Scientist: The target is general stress protein 39: MSELGGLDILVNNAGRQQYCESIEELTTAAFDATFKTNVYAPFWITRAALRHLSEGAVIINTSSVQAFKPSEILLDYAQTKACNVAFTKSLAKQLGPKGIRVNAVAPGPYWTPLQSSGGQPQEKVQQFGADTPLGRPGQPVEIAPLYVLLASDSSSYASGQVWCSDGGTGVA

The starting minibinder is: HRRRRFNVRTPGPNGDELAVEIARAFVRAGFKRVIVFFSNFDGDDDDDDLDILDDLFKDDDDPVIVLSLSPR

Colleague: Every structure and effect on binding here is a computational prediction, not a measurement.

Scientist: Would you expect changing the binder's arginine 33 to histidine and serine 39 to methionine to loosen its hold?

Colleague: Yes, the predicted hold loosens. His33 hydrogen-bonds to target Asp8 but loses arginine's salt bridge and its contacts with target Gly6 and Leu7. That may outweigh Met39's new packing against target Ala41 and Ile45.

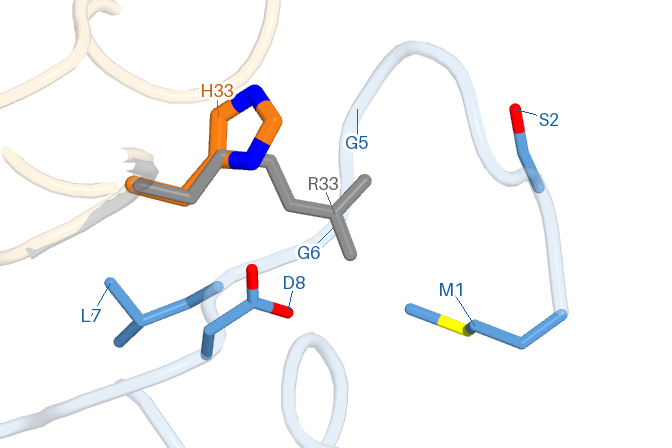
Arginine 33 (gray) to histidine (orange), with target Gly6, Leu7 and Asp8 in blue. Here and below, any dashes link polar atoms that lie close in one sampled model; only those that persist from model to model count as bonds in the text.

Scientist: With leucine 18 to methionine, aspartate 45 to serine and phenylalanine 57 to valine, would the starting design lose grip?

Colleague: No, its modelled grip tightens, making this the working design. Flexible Met18 keeps leucine's contacts and also reaches target Tyr110 and Ile143. Val57 leaves target Leu7 but gains a backbone hydrogen bond to Gly6, while Ser45 remains peripheral. Binder Asp47 also gains a salt bridge to target Arg47.

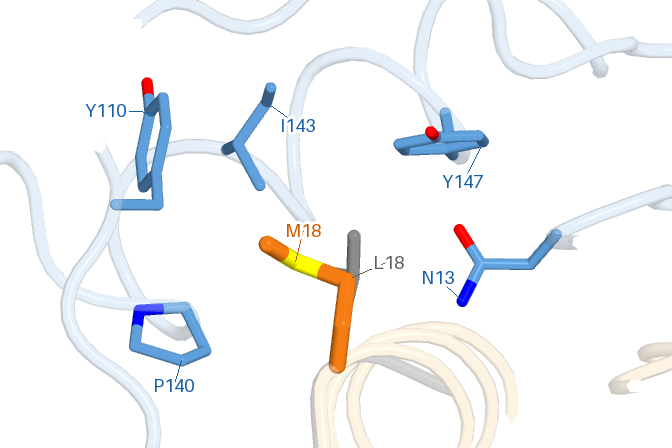
Leucine 18 to methionine, near target Tyr110, Pro140 and Ile143.

Scientist: Do glutamate 21 to tyrosine, arginine 33 to asparagine and aspartate 46 to proline raise binding?

Colleague: They do in the prediction, and all three carry forward. Tyr21 lies against target Pro140 and Val141 as glutamate did, and Pro46 settles against target Trp44, which aspartate only grazed. Rings may suit these nonpolar surfaces enough to offset Asn33 losing the salt bridge to target Asp8.

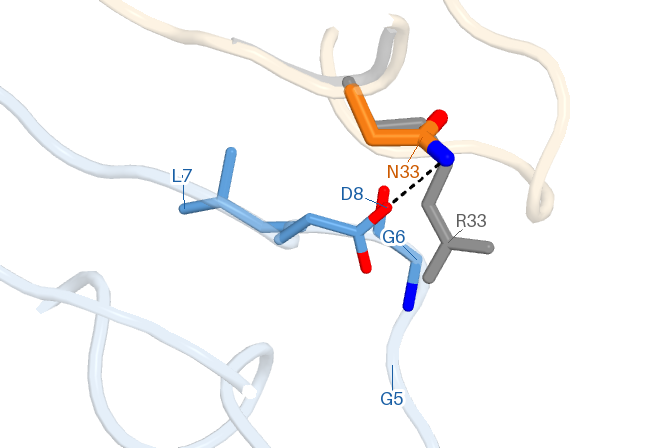
Arginine 33 to asparagine, beside target Gly6, Leu7 and Asp8.

Scientist: Do isoleucine 35 to glutamate, leucine 53 to phenylalanine and aspartate 54 to serine improve on the working design?

Colleague: No, that is a predicted step backward, and the binder shifts. Glu35 loses isoleucine's packing with target Leu7 and Leu10 and its backbone bonds to Ile9 and Val11. Ser54 gives up the salt bridge to target Arg51. Phe53 adds contact with target His52, apparently too little to compensate.

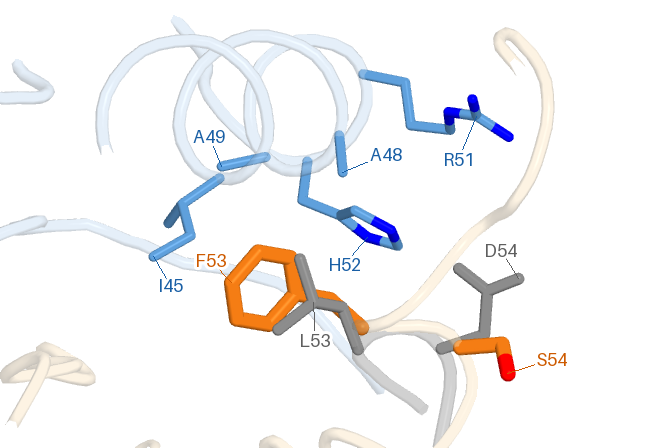
Leucine 53 to phenylalanine and aspartate 54 to serine, near target Ala48, Arg51 and His52.

Scientist: What comes of phenylalanine 26 to leucine, phenylalanine 37 to tyrosine and aspartate 47 to threonine?

Colleague: A large reduction in predicted binding. The smaller Leu26 no longer reaches target Val11, Tyr147 or Ala151, and neutral Thr47 loses the salt bridge to target Arg47. Tyr37 keeps its contacts and adds target Ala14, so the other two seem likelier causes.

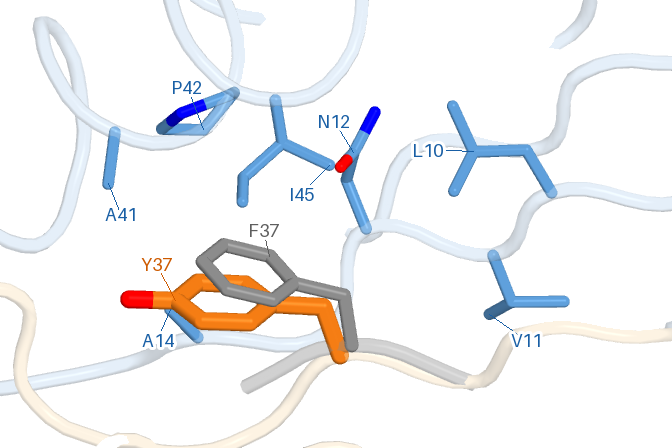
Phenylalanine 37 to tyrosine, near target Ala14, Ala41 and Ile45.

Scientist: Tell me plainly whether isoleucine 22 to leucine with serine 45 to asparagine helps or harms.

Colleague: Neither, really, as modelled, so the working design stays. Leu22 still meets target Asn13, Ala144 and Tyr147, and Asn45 still rests against target Trp44. Each change preserves the side chain's general character, which may explain the tolerance.

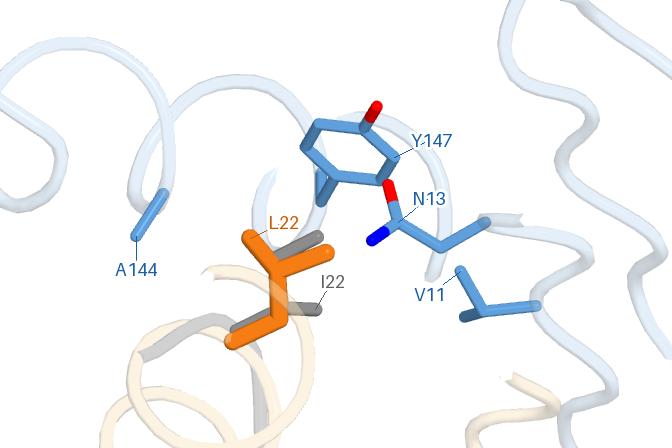
Isoleucine 22 to leucine, beside target Asn13, Ala144 and Tyr147.

Scientist: Would you expect valine 36 to tryptophan, phenylalanine 38 to asparagine and proline 46 to valine to loosen the hold?

Colleague: Yes, the predicted hold is far looser, and the binder cannot be placed reliably. Val36 sat against target Val11 and Pro46 against target Trp44, while Phe38 made little contact. Tryptophan may overcrowd the paired strands, but there are no dependable new contacts to judge by.

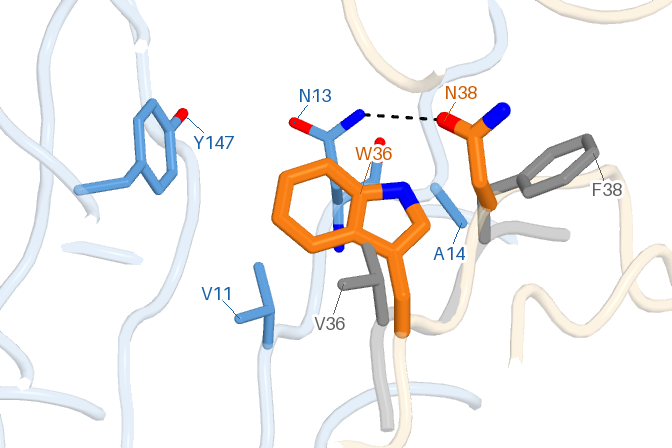
Valine 36 to tryptophan and phenylalanine 38 to asparagine, near target Val11, Asn13 and Ala14.

Scientist: With phenylalanine 26 to valine and phenylalanine 41 to aspartate, would the binder lose grip?

Colleague: Yes, its computed grip loosens greatly. Val26 only brushes target Val148, where the ring covered a broad hydrophobic patch. Asp41 loses the packing against target Trp44 and the backbone bonds to Thr37. Either loss could be responsible.

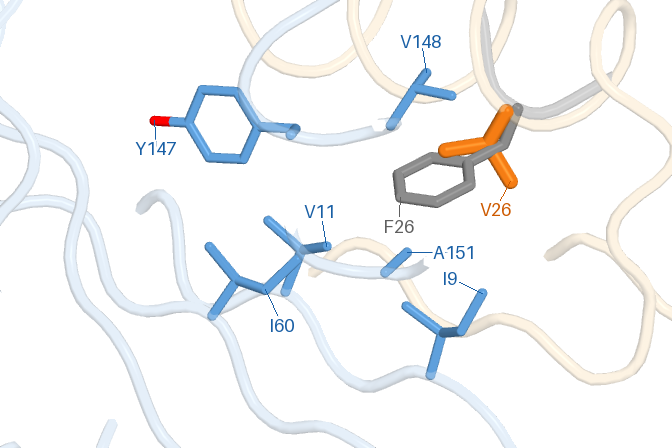
Phenylalanine 26 to valine, facing target Ile9, Val11, Tyr147 and Val148.

Scientist: Say whether glycine 43 to alanine with leucine 50 to arginine raises binding.

Colleague: It doesn't; it lowers predicted binding, and the binder moves. Ala43 loses glycine's backbone bond to target Lys36. Arg50 abandons target Trp44 and Ala48 and ends up near target Arg51, where like charges may repel.

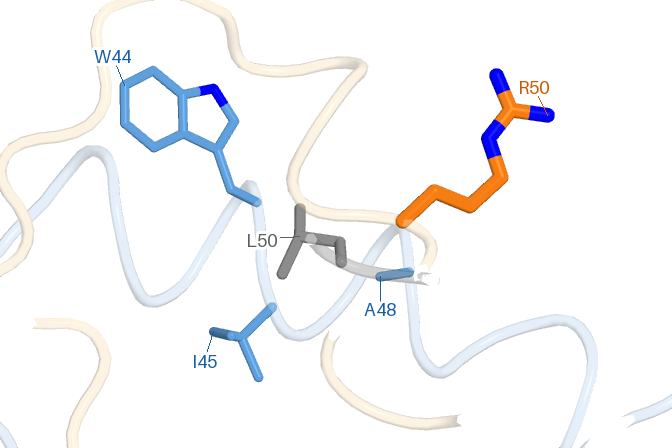
Leucine 50 to arginine, near target Trp44, Ile45 and Ala48.

Scientist: Is a design with isoleucine 22 to valine and phenylalanine 31 to leucine an improvement?

Colleague: No, it is modelled as a step backward. Val22 loses target Asn13 and Ala144, and Leu31 keeps target Ile9 but loses Val148, Ala151 and Ser152. Both remain hydrophobic, so the trouble is probably their shorter reach.

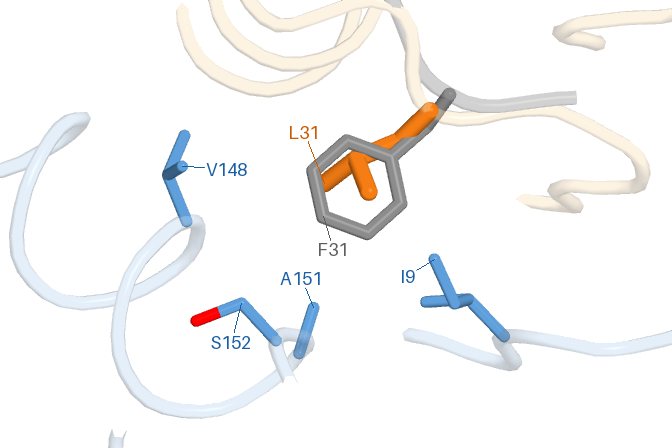
Phenylalanine 31 to leucine, near target Ile9, Val148, Ala151 and Ser152.

Scientist: What's the outcome of asparagine 33 to arginine with serine 39 to alanine?

Colleague: An improvement in predicted binding, and both join the working design. Arg33 restores the salt bridge to target Asp8 and hydrogen-bonds to the backbone of target Gly5 and Gly6. Ala39, like serine, hardly meets the target, so arginine seems the likelier contributor, though it is not tested alone.

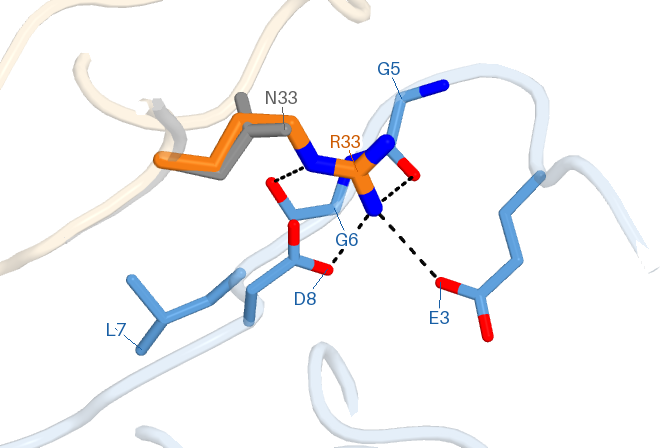
Asparagine 33 to arginine, beside target Gly5, Gly6 and Asp8.

Scientist: Does phenylalanine 37 to isoleucine with aspartate 49 to valine help or harm?

Colleague: It harms predicted binding. Ile37 gains a backbone bond to target Ala14 but loses the ring's contact with Ala41, while Val49 newly reaches target Ile45. Elsewhere, binder Asn40 loses its hydrogen bond to target Arg16, which may contribute.

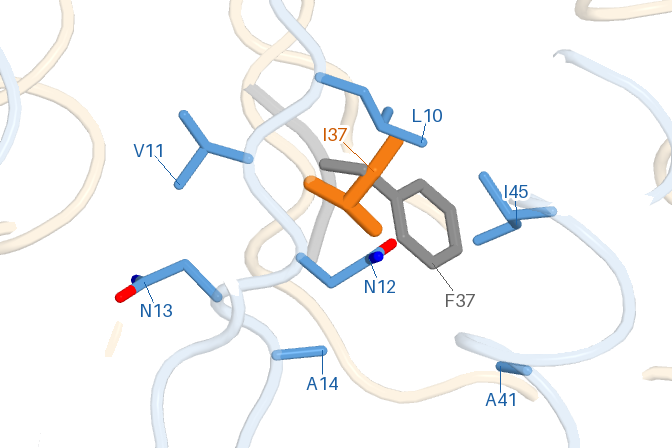
Phenylalanine 37 to isoleucine, near target Ala14, Ala41 and Ile45.

Scientist: Would you expect phenylalanine 37 to isoleucine with alanine 39 to glycine to loosen the hold?

Colleague: Yes, the modelled hold loosens. Ile37 picks up target Leu10 and Ala14, but its contact with target Ala41 and binder Asn40's hydrogen bond again disappear. Gly39 stays at the fringe, though its flexibility could unsettle the strand.

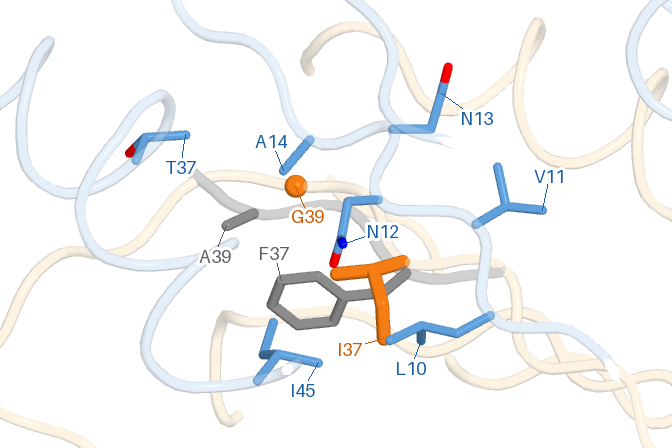
Phenylalanine 37 to isoleucine and alanine 39 to glycine, near target Leu10, Ala14 and Thr37.

Scientist: Would phenylalanine 37 to isoleucine, aspartate 42 to glutamate and aspartate 49 to valine cost any grip?

Colleague: Yes, the expected grip weakens. Glu42 loses aspartate's contact with target Ala33, Val49 only skims target Ile45, and Ile37 again misses target Ala41. Three setbacks sharing Ile37 suggest that the ring fits better than a shorter, branched side chain, although other changes accompany it each time.

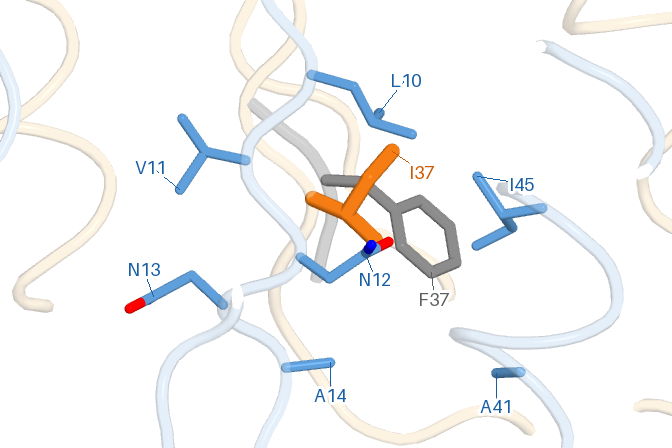
Phenylalanine 37 to isoleucine, beside target Leu10, Ala41 and Ile45.

Scientist: Do glutamate 17 to proline and asparagine 40 to glutamate raise binding?

Colleague: They don't; predicted binding falls. Glu40 loses asparagine's hydrogen bond to target Arg16 and forms no salt bridge, despite the opposite charge. Glu17 had no lasting contact, and Pro17 merely grazes target Pro113, though it might constrain the binder's loop.

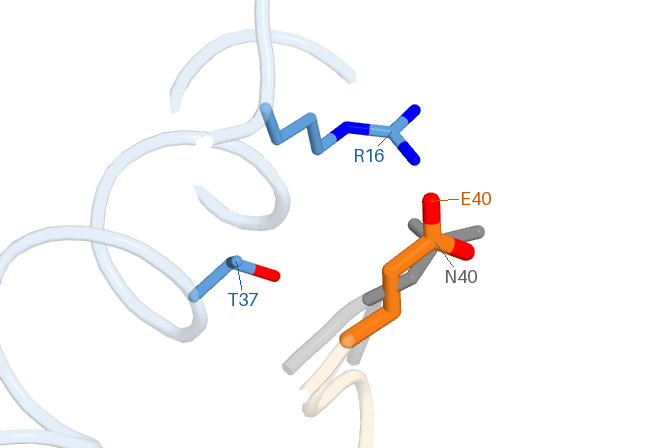
Asparagine 40 to glutamate, near target Arg16 and Thr37.

Scientist: Do aspartate 16 to glutamate, asparagine 40 to glutamine and aspartate 51 to arginine improve on the working design?

Colleague: No, predicted binding is on par, and they are not kept. Glu16 retains target Pro113, and binder position 51 makes little contact either way. Gln40 also loses the bond to target Arg16, so that loss alone may not explain the earlier setbacks.

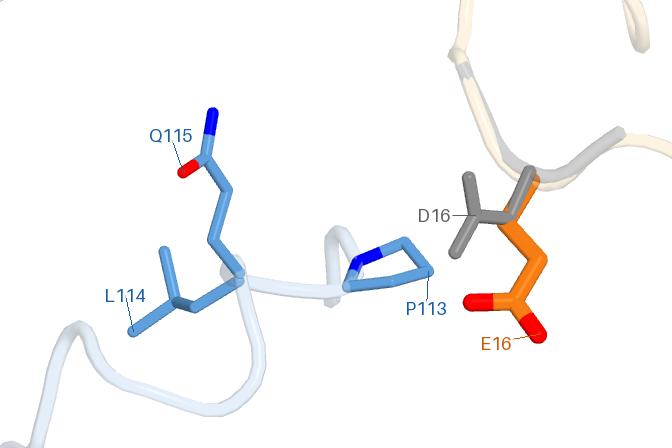
Aspartate 16 to glutamate, beside target Pro113.

Scientist: Which design is best overall?

Colleague: The working design, predicted to bind far better than the start, with a confidently modelled interface. It carries Met18, Tyr21, Ala39, Ser45, Pro46 and Val57, with Arg33 restored: HRRRRFNVRTPGPNGDEMAVYIARAFVRAGFKRVIVFFANFDGDSPDDDLDILDDLVKDDDDPVIVLSLSPR

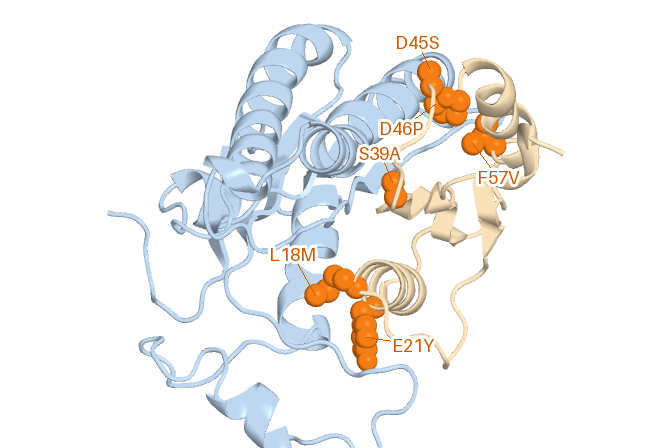
The final complex, with the target pale blue, the binder pale orange and side chains that differ from the start as orange spheres.

Scientist: What does this target want from a binder?

Colleague: The predictions favor a binder strand whose backbone pairs with the target's from Asp8 to Asn13. Along it, Arg33 supplies a positive charge, Ile35 and Val36 compact hydrophobic side chains, and Phe37 a ring.

On one side, they favor the binder's large aromatic Phe26 and Phe31 over the patch around target Ile9 and Val148, with binder Met18, Tyr21 and isoleucine or leucine at 22 along the adjoining target helix. On the other, binder Phe41, Pro46, Leu50 and Leu53 offer nonpolar surface around target Trp44 and Ala48, while binder Asp47 and Asp54 pair with target Arg47 and Arg51.

They argue against shrinking the aromatic anchors, putting charges at binder positions 35, 41 or 50, and crowding position 36. Because the changes come in groups, each of these preferences remains an inference.